The binder, a nanobody, covers a patch of helices and adjoining loops on a DNA methylase from Gammaproteobacteria. This surface mixes small and hydrophobic side chains with a few charged ones.

Target sequence: MGKNITAQELGIDLVQGGEGALFKWLLASFLMGKRIRAQAAVQTYQVIVDRHGRDTPGKLAACSSQELVRMLGEGGYARYDESTAVRLLALANKLMDEYGGTVSAMSAASADRREFEKRLRDFNGIGPKTAEIFMAEAGEVLF

Starting nanobody: DVQLVESGGGLVQPGGSLRLSCAASESYFRGKAMAWYRQGPGEQRELVAVIMSFGKAFYADSVKGRFTISRDNAKNMVYLLMSNLRPEDTAVYYCNRRTGDPWGQGTQVTVSS

Modelled complex:
Amino acid sequence: MGKNITAQELGIDLVQGGEGALFKWLLASFLMGKRIRAQAAVQTYQVIVDRHGRDTPGKLAACSSQELVRMLGEGGYARYDESTAVRLLALANKLMDEYGGTVSAMSAASADRREFEKRLRDFNGIGPKTAEIFMAEAGEVLF
Amino acid sequence: DVQLVESGGGLVQPGGSLRLSCAASESYFRGKAMAWYRQGPGEQRELVAVIMSFGKAFYADSVKGRFTISRDNAKNMVYLLMSNLRPEDTAVYYCNRRTGDPWGQGTQVTVSS
Repeated sequence: MGKNITAQELGIDLVQGGEGALFKWLLASFLMGKRIRAQAAVQTYQVIVDRHGRDTPGKLAACSSQELVRMLGEGGYARYDESTAVRLLALANKLMDEYGGTVSAMSAASADRREFEKRLRDFNGIGPKTAEIFMAEAGEVLF
Repeated sequence: DVQLVESGGGLVQPGGSLRLSCAASESYFRGKAMAWYRQGPGEQRELVAVIMSFGKAFYADSVKGRFTISRDNAKNMVYLLMSNLRPEDTAVYYCNRRTGDPWGQGTQVTVSS
């Protein structure tokens, strides 16, 4: 499966970028954690964040599912686009509803790294691969 | 091999204030979330406050509004300002990274009339 794309390669500064960087990396990790070509995942991240400015949970959750399906299509993320759009909205809303809209709050609510990974995997569509990708870089910032 | 030192504990009356300090080596501190924990007599160690490398702070419900965690990244220091102290805040307070590293000696806080 090869090397995953890094946060730095996407222009995400996890050390200095605060809450915004953590959310952007979660979004990128979600897209990269599917059985979709890495190029399509990266392009789709750039479409959502850079082209359409949906770089916070609130901004992402303000999209309709149809808007997100179109953005996924723009990035070449056509396989599973309807289910992915639903899961992206659910991810943003759950983060806002349960953790005040920040990944760092979810970390603070977790006793340790293992509990945090369990909370991550409680999000619909976040499986072991997505959690692995996210924690490979964000784990050092959060724990 | 000492990588952090807690200090600033003491005896204080209910309603009083104390400021705890944690001095760490740069390699221990840099880029890490830092936390204060406490362990009361016969109790399990519990998380009190967390501060991210970028300065965002979080608190246990029992201390919200009374305690303030802060950090000075240039000096590799973490602080816990404790106000309106209560007898149930009596504990040994520990500073640590959240990675499960060995615990320091801690600093005793005793709140008693």

Residues are numbered sequentially along each chain, without an antibody numbering scheme. All structures and binding effects here, however plausible, are computed rather than measured. Each mutant is built on and compared with the template, meaning the best design so far. Mutations are always in the binder.

## Mutant 1

Problem: M52, in CDR2, rests against the target's S104. Would M52V be expected to raise or lower binding?

Solution: Lower it, most likely, and by a lot. No reliable complex emerges. Valine is short and branches near the backbone, so it probably cannot reach the surface that methionine covers. The template stays.

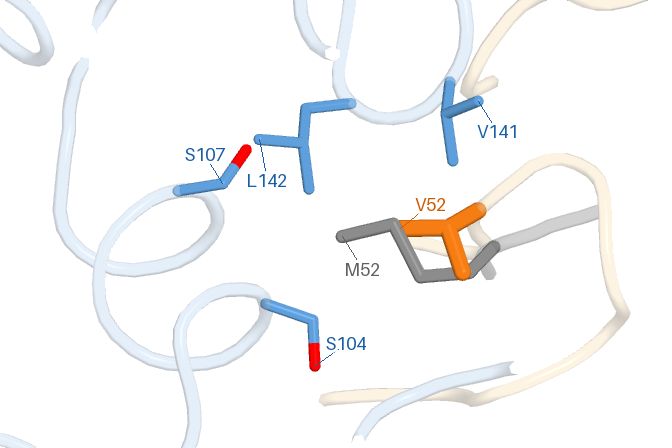
M52V near the target's S104 and L142, with the old side chain gray, the new one orange and target residues blue. Throughout, dashed lines are the polar contacts of just the one model drawn; some don't hold up in repeat predictions, and the text doesn't count them.

## Mutant 2

Problem: F58, also in CDR2, lies across the target's S104, A105 and A108. How is predicted binding affected by F58L?

Solution: Negatively. The binder's placement becomes uncertain, and the mutation is dropped. These small helix residues probably suit a broad, flat ring better than a branched leucine.

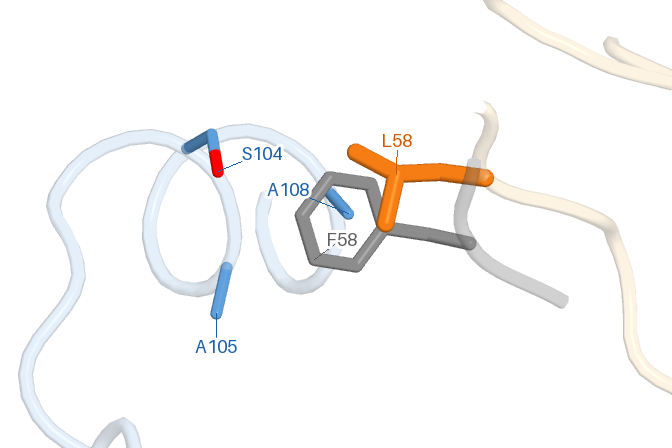
F58L beside the target's S104, A105 and A108.

## Mutant 3

Problem: F54, in CDR2, contacts the target's G18, E19 and L22, while F58 covers S104, A105 and A108. Does combining F54Y with F58L improve predicted binding?

Solution: No, it falls sharply, with no dependable binding position. The added hydroxyl may fit poorly near L22, but F58L is already unfavorable alone, so tyrosine's share is uncertain. Neither is kept.

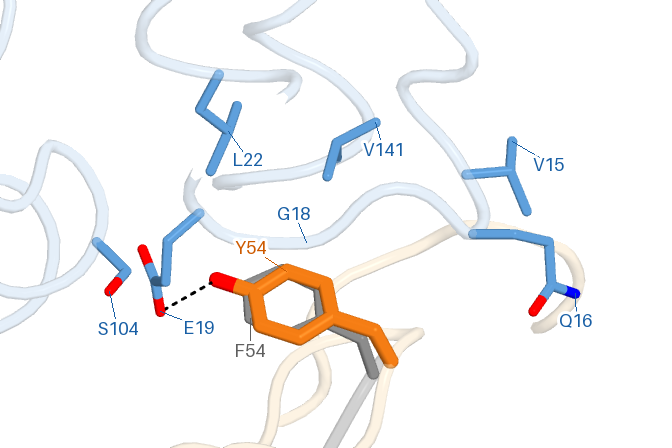
F54Y with target residues including G18, E19 and L22.

## Mutant 4

Problem: S53, in CDR2, only grazes the target's V15 and V141. Would S53F be expected to raise or lower binding?

Solution: Raise it, most likely. F53 settles against V15, apparently supplying hydrophobic contact that the small, polar serine cannot. S53F joins the template.

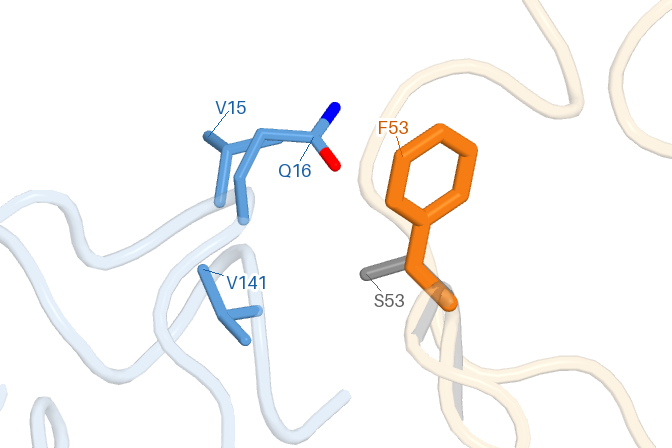
S53F near the target's V15, Q16 and V141.

## Mutant 5

Problem: M52 meets the target's S104, and F58 spans S104, A105 and A108. What do M52L and F58Y together do to predicted binding?

Solution: They weaken it greatly, leaving the complex poorly defined. Leucine has less reach than methionine, and tyrosine brings a polar group to an alanine-rich patch. Either could be responsible, and both are discarded.

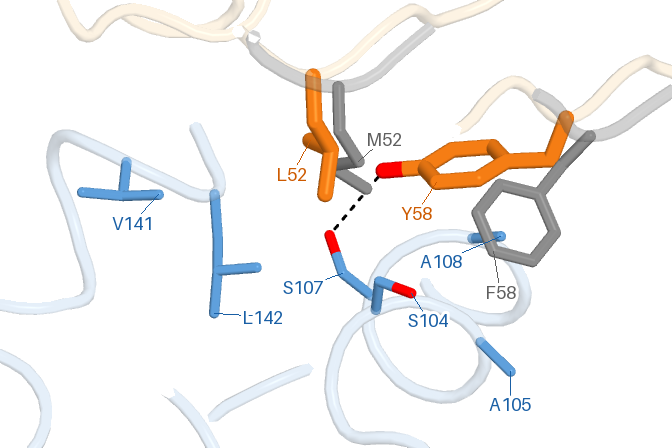
M52L and F58Y with target residues including S104, A105, A108 and L142.

## Mutant 6

Problem: The template now carries F53, and F58 still covers the target's S104, A105 and A108. Is F58L predicted to help in this setting?

Solution: No, modelled binding is much worse, again without a trustworthy placement. The added ring at 53 does not appear to compensate for losing the one at 58, so F58 stays.

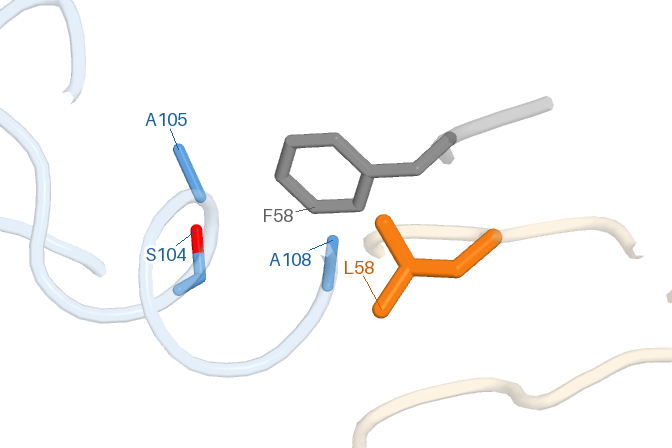
F58L against the target's S104, A105 and A108.

## Mutant 7

Problem: T99, in CDR3, leans on the target's F143. Would T99V be expected to strengthen or weaken binding?

Solution: Weaken it considerably. No convincing complex forms, and T99 is retained. The contacts do not explain this, since valine is similar in size and should suit an aromatic neighbor. The threonine hydroxyl may help shape the loop.

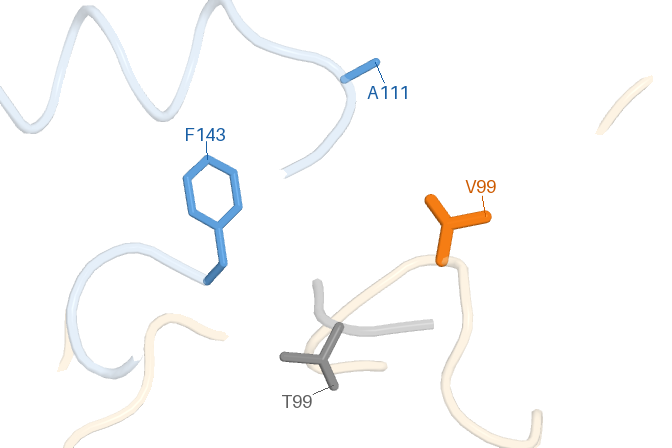
T99V, laid onto the earlier design's pose, near the target's A111 and F143.

## Mutant 8

Problem: A33, in CDR1, brushes the target's V141 and L142. How does predicted binding respond to A33S?

Solution: Very badly. The binder has no well-defined position, so alanine stays. A hydroxyl beside these hydrophobic residues may give up water without finding a hydrogen-bond partner.

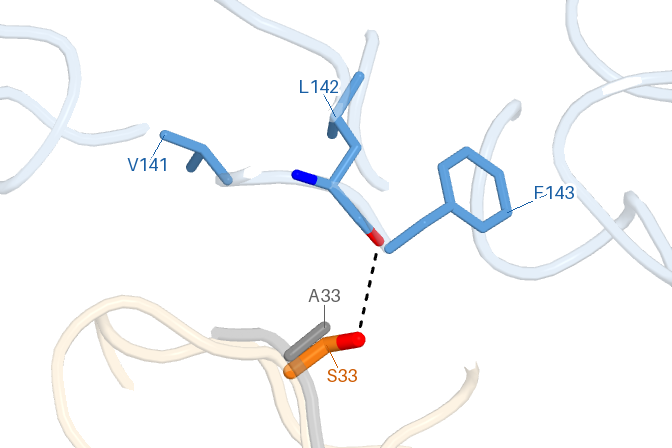
A33S near the target's V141, L142 and F143.

## Mutant 9

Problem: K32, in CDR1, forms a salt bridge with the target's E140. Does K32R make for better predicted binding?

Solution: Yes, it goes up. In place of the salt bridge, R32 lies against E140 and hydrogen-bonds to the backbone of E140 and F143. Arginine's broad guanidinium group probably suits this end of the target chain because it can donate hydrogen bonds in several directions. K32R is carried forward.

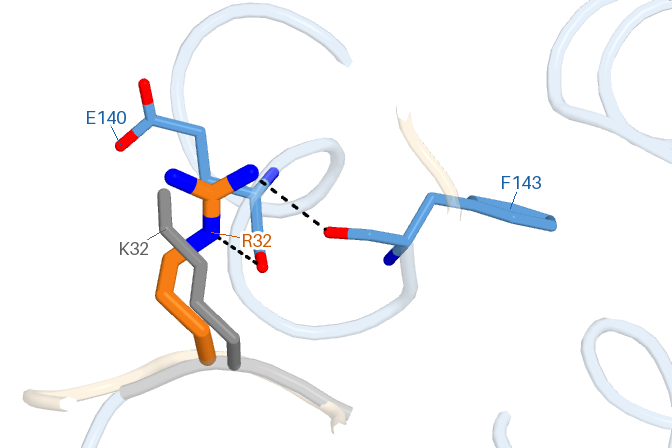
K32R with the target's E140 and F143.

## Mutant 10

Problem: A33 lightly touches the target from E140 to F143, and M52 contacts S104. Would A33V with M52S be expected to raise or lower binding?

Solution: Lower it steeply, most likely. The complex cannot be placed with confidence. Valine may crowd position 33, while serine at 52 gives up reach and hydrophobic surface. Their effects cannot be separated, and neither is adopted.

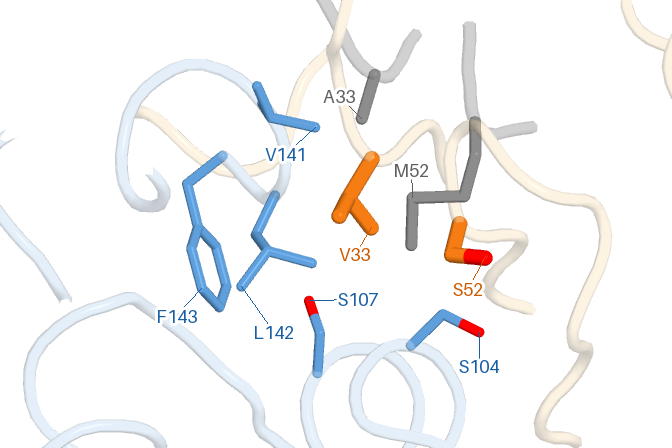
A33V and M52S with the target's S104, S107, V141, L142 and F143.

## Mutant 11

Problem: R98, in CDR3, hydrogen-bonds to the target's S107 and to the backbone of S107 and S110, and rests on F143. F58 covers S104, A105 and A108. How is predicted binding affected by F58M with R98H?

Solution: It drops heavily, with no reliable arrangement of the chains. Histidine is probably too short for arginine's hydrogen bonds, and methionine lacks a flat ring. Either loss could matter, and the template is unchanged.

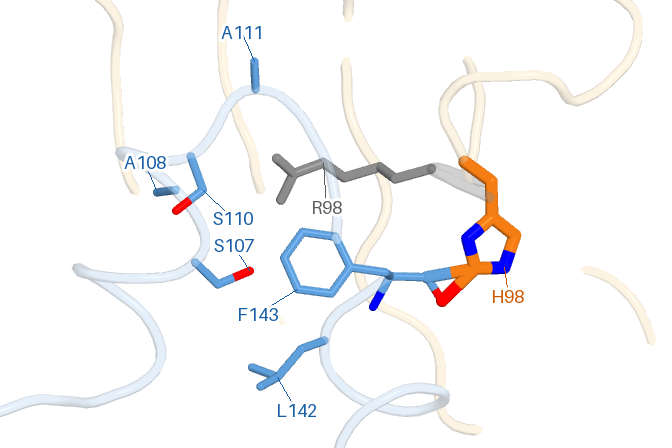
R98H with target residues including S107, S110 and F143.

## Mutant 12

Problem: K56, in CDR2, skims the target's E19 and S104, while D101, in CDR3, makes no lasting target contact. Do K56S and D101G together improve predicted binding?

Solution: Yes, and both enter the template. S56 hydrogen-bonds to the target's E19, whereas G101 has no persistent contact. Elsewhere, M52 gains contact with the target's L142, and T99 loses its contact with F143. The new hydrogen bond is a plausible contributor, but glycine may also let CDR3 adjust, so neither mutation can claim the gain.

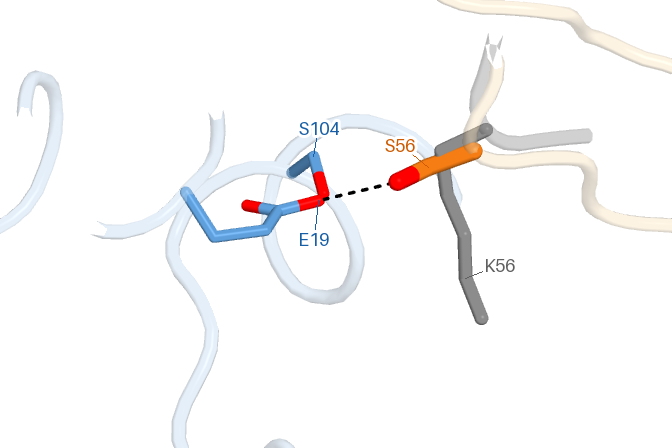
K56S near the target's E19 and S104.

## Mutant 13

Problem: In this template, R32 lies against the target's E140, and F58 covers S104, A105 and A108. Would R32K with F58V be expected to raise or lower binding?

Solution: Lower it markedly, so both are rejected. K32 restores the salt bridge with E140, but V58 reaches only A108. Reduced helix coverage probably hurts, although undoing the favorable K32R may contribute too.

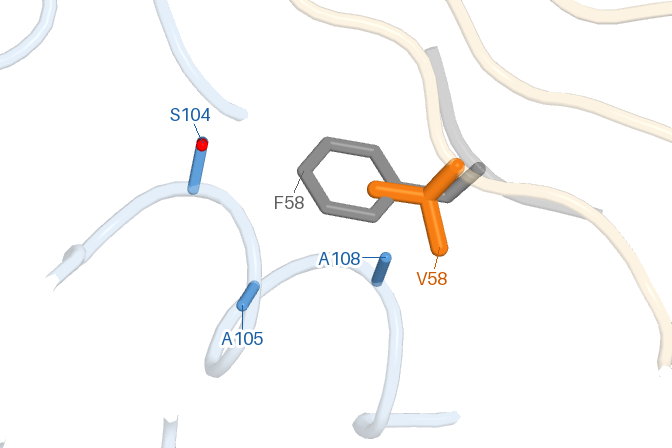
F58V beside the target's S104, A105 and A108.

## Mutant 14

Problem: R98 hydrogen-bonds to the target's S107 and S110 and leans on F143. What does R98W do to predicted binding?

Solution: It reduces it severely, leaving no credible binding position. Tryptophan offers a large hydrophobic face, but its rigid ring probably cannot reproduce arginine's hydrogen bonds at the helix end. R98 remains.

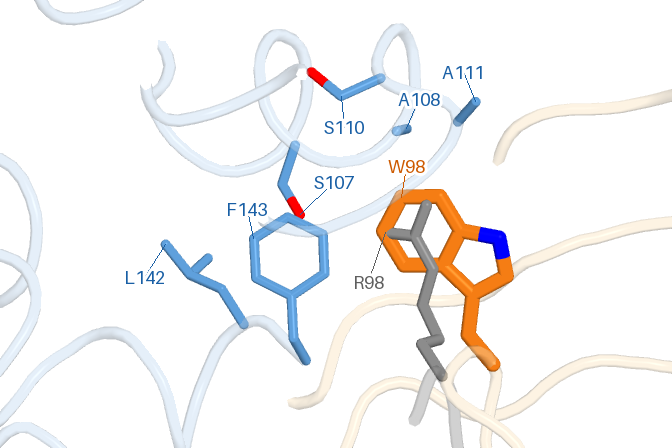
R98W with target residues including S107, S110 and F143.

## Mutant 15

Problem: M52 now touches the target's S104 and L142. Is M52F predicted to make the binder bind better?

Solution: Yes, and it is kept. F52 holds those contacts and adds the target's S107. F54 also gains contact with S104, and R98 gains a hydrogen bond to the L142 backbone. The ring probably fills the space between the helices more fully, consistent with the poor showing of mutants carrying valine, leucine or serine here.

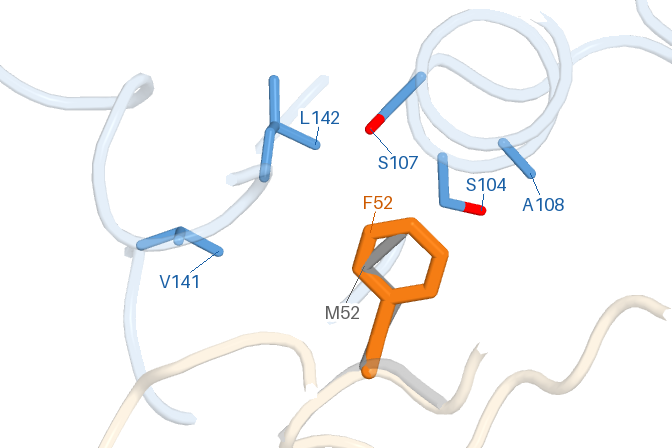
M52F among the target's S104, S107, A108, V141 and L142.

## What this target wants

The best design overall carries K32R, M52F, S53F, K56S and D101G. Its interface is modelled with confidence, and its predicted binding is far better than the starting nanobody's.

Final nanobody: DVQLVESGGGLVQPGGSLRLSCAASESYFRGRAMAWYRQGPGEQRELVAVIFFFGSAFYADSVKGRFTISRDNAKNMVYLLMSNLRPEDTAVYYCNRRTGGPWGQGTQVTVSS

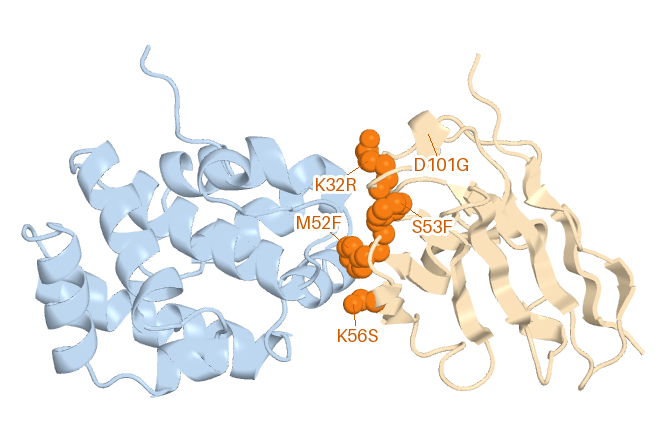
The final complex, with the target pale blue, the binder pale orange and side chains that differ from the start as orange spheres.

The predictions favor an aromatic CDR2. The binder's F52 spans the target's S104, S107 and L142, F53 covers V15, F54 meets G18, E19, L22 and S104, and F58 lies over S104, A105 and A108.

They also favor hydrogen-bond donors around this cluster. The binder's R98 engages the target's S107 and the backbone of S107, S110 and L142. R32 reaches the backbone of E140 and F143, although it sits close to the target's like-charged R113. S56 pairs with the target's E19, but its benefit is seen only together with G101.

The predictions argue against valine at binder position 52, leucine at 58, tryptophan at 98, and the seemingly mild A33S and T99V. Tyrosine at 54 or 58 appears only in unfavorable pairs, so that warning is less certain. Overall, they favor flat hydrophobic rings over the target's small and nonpolar residues, with arginines reaching its exposed backbone.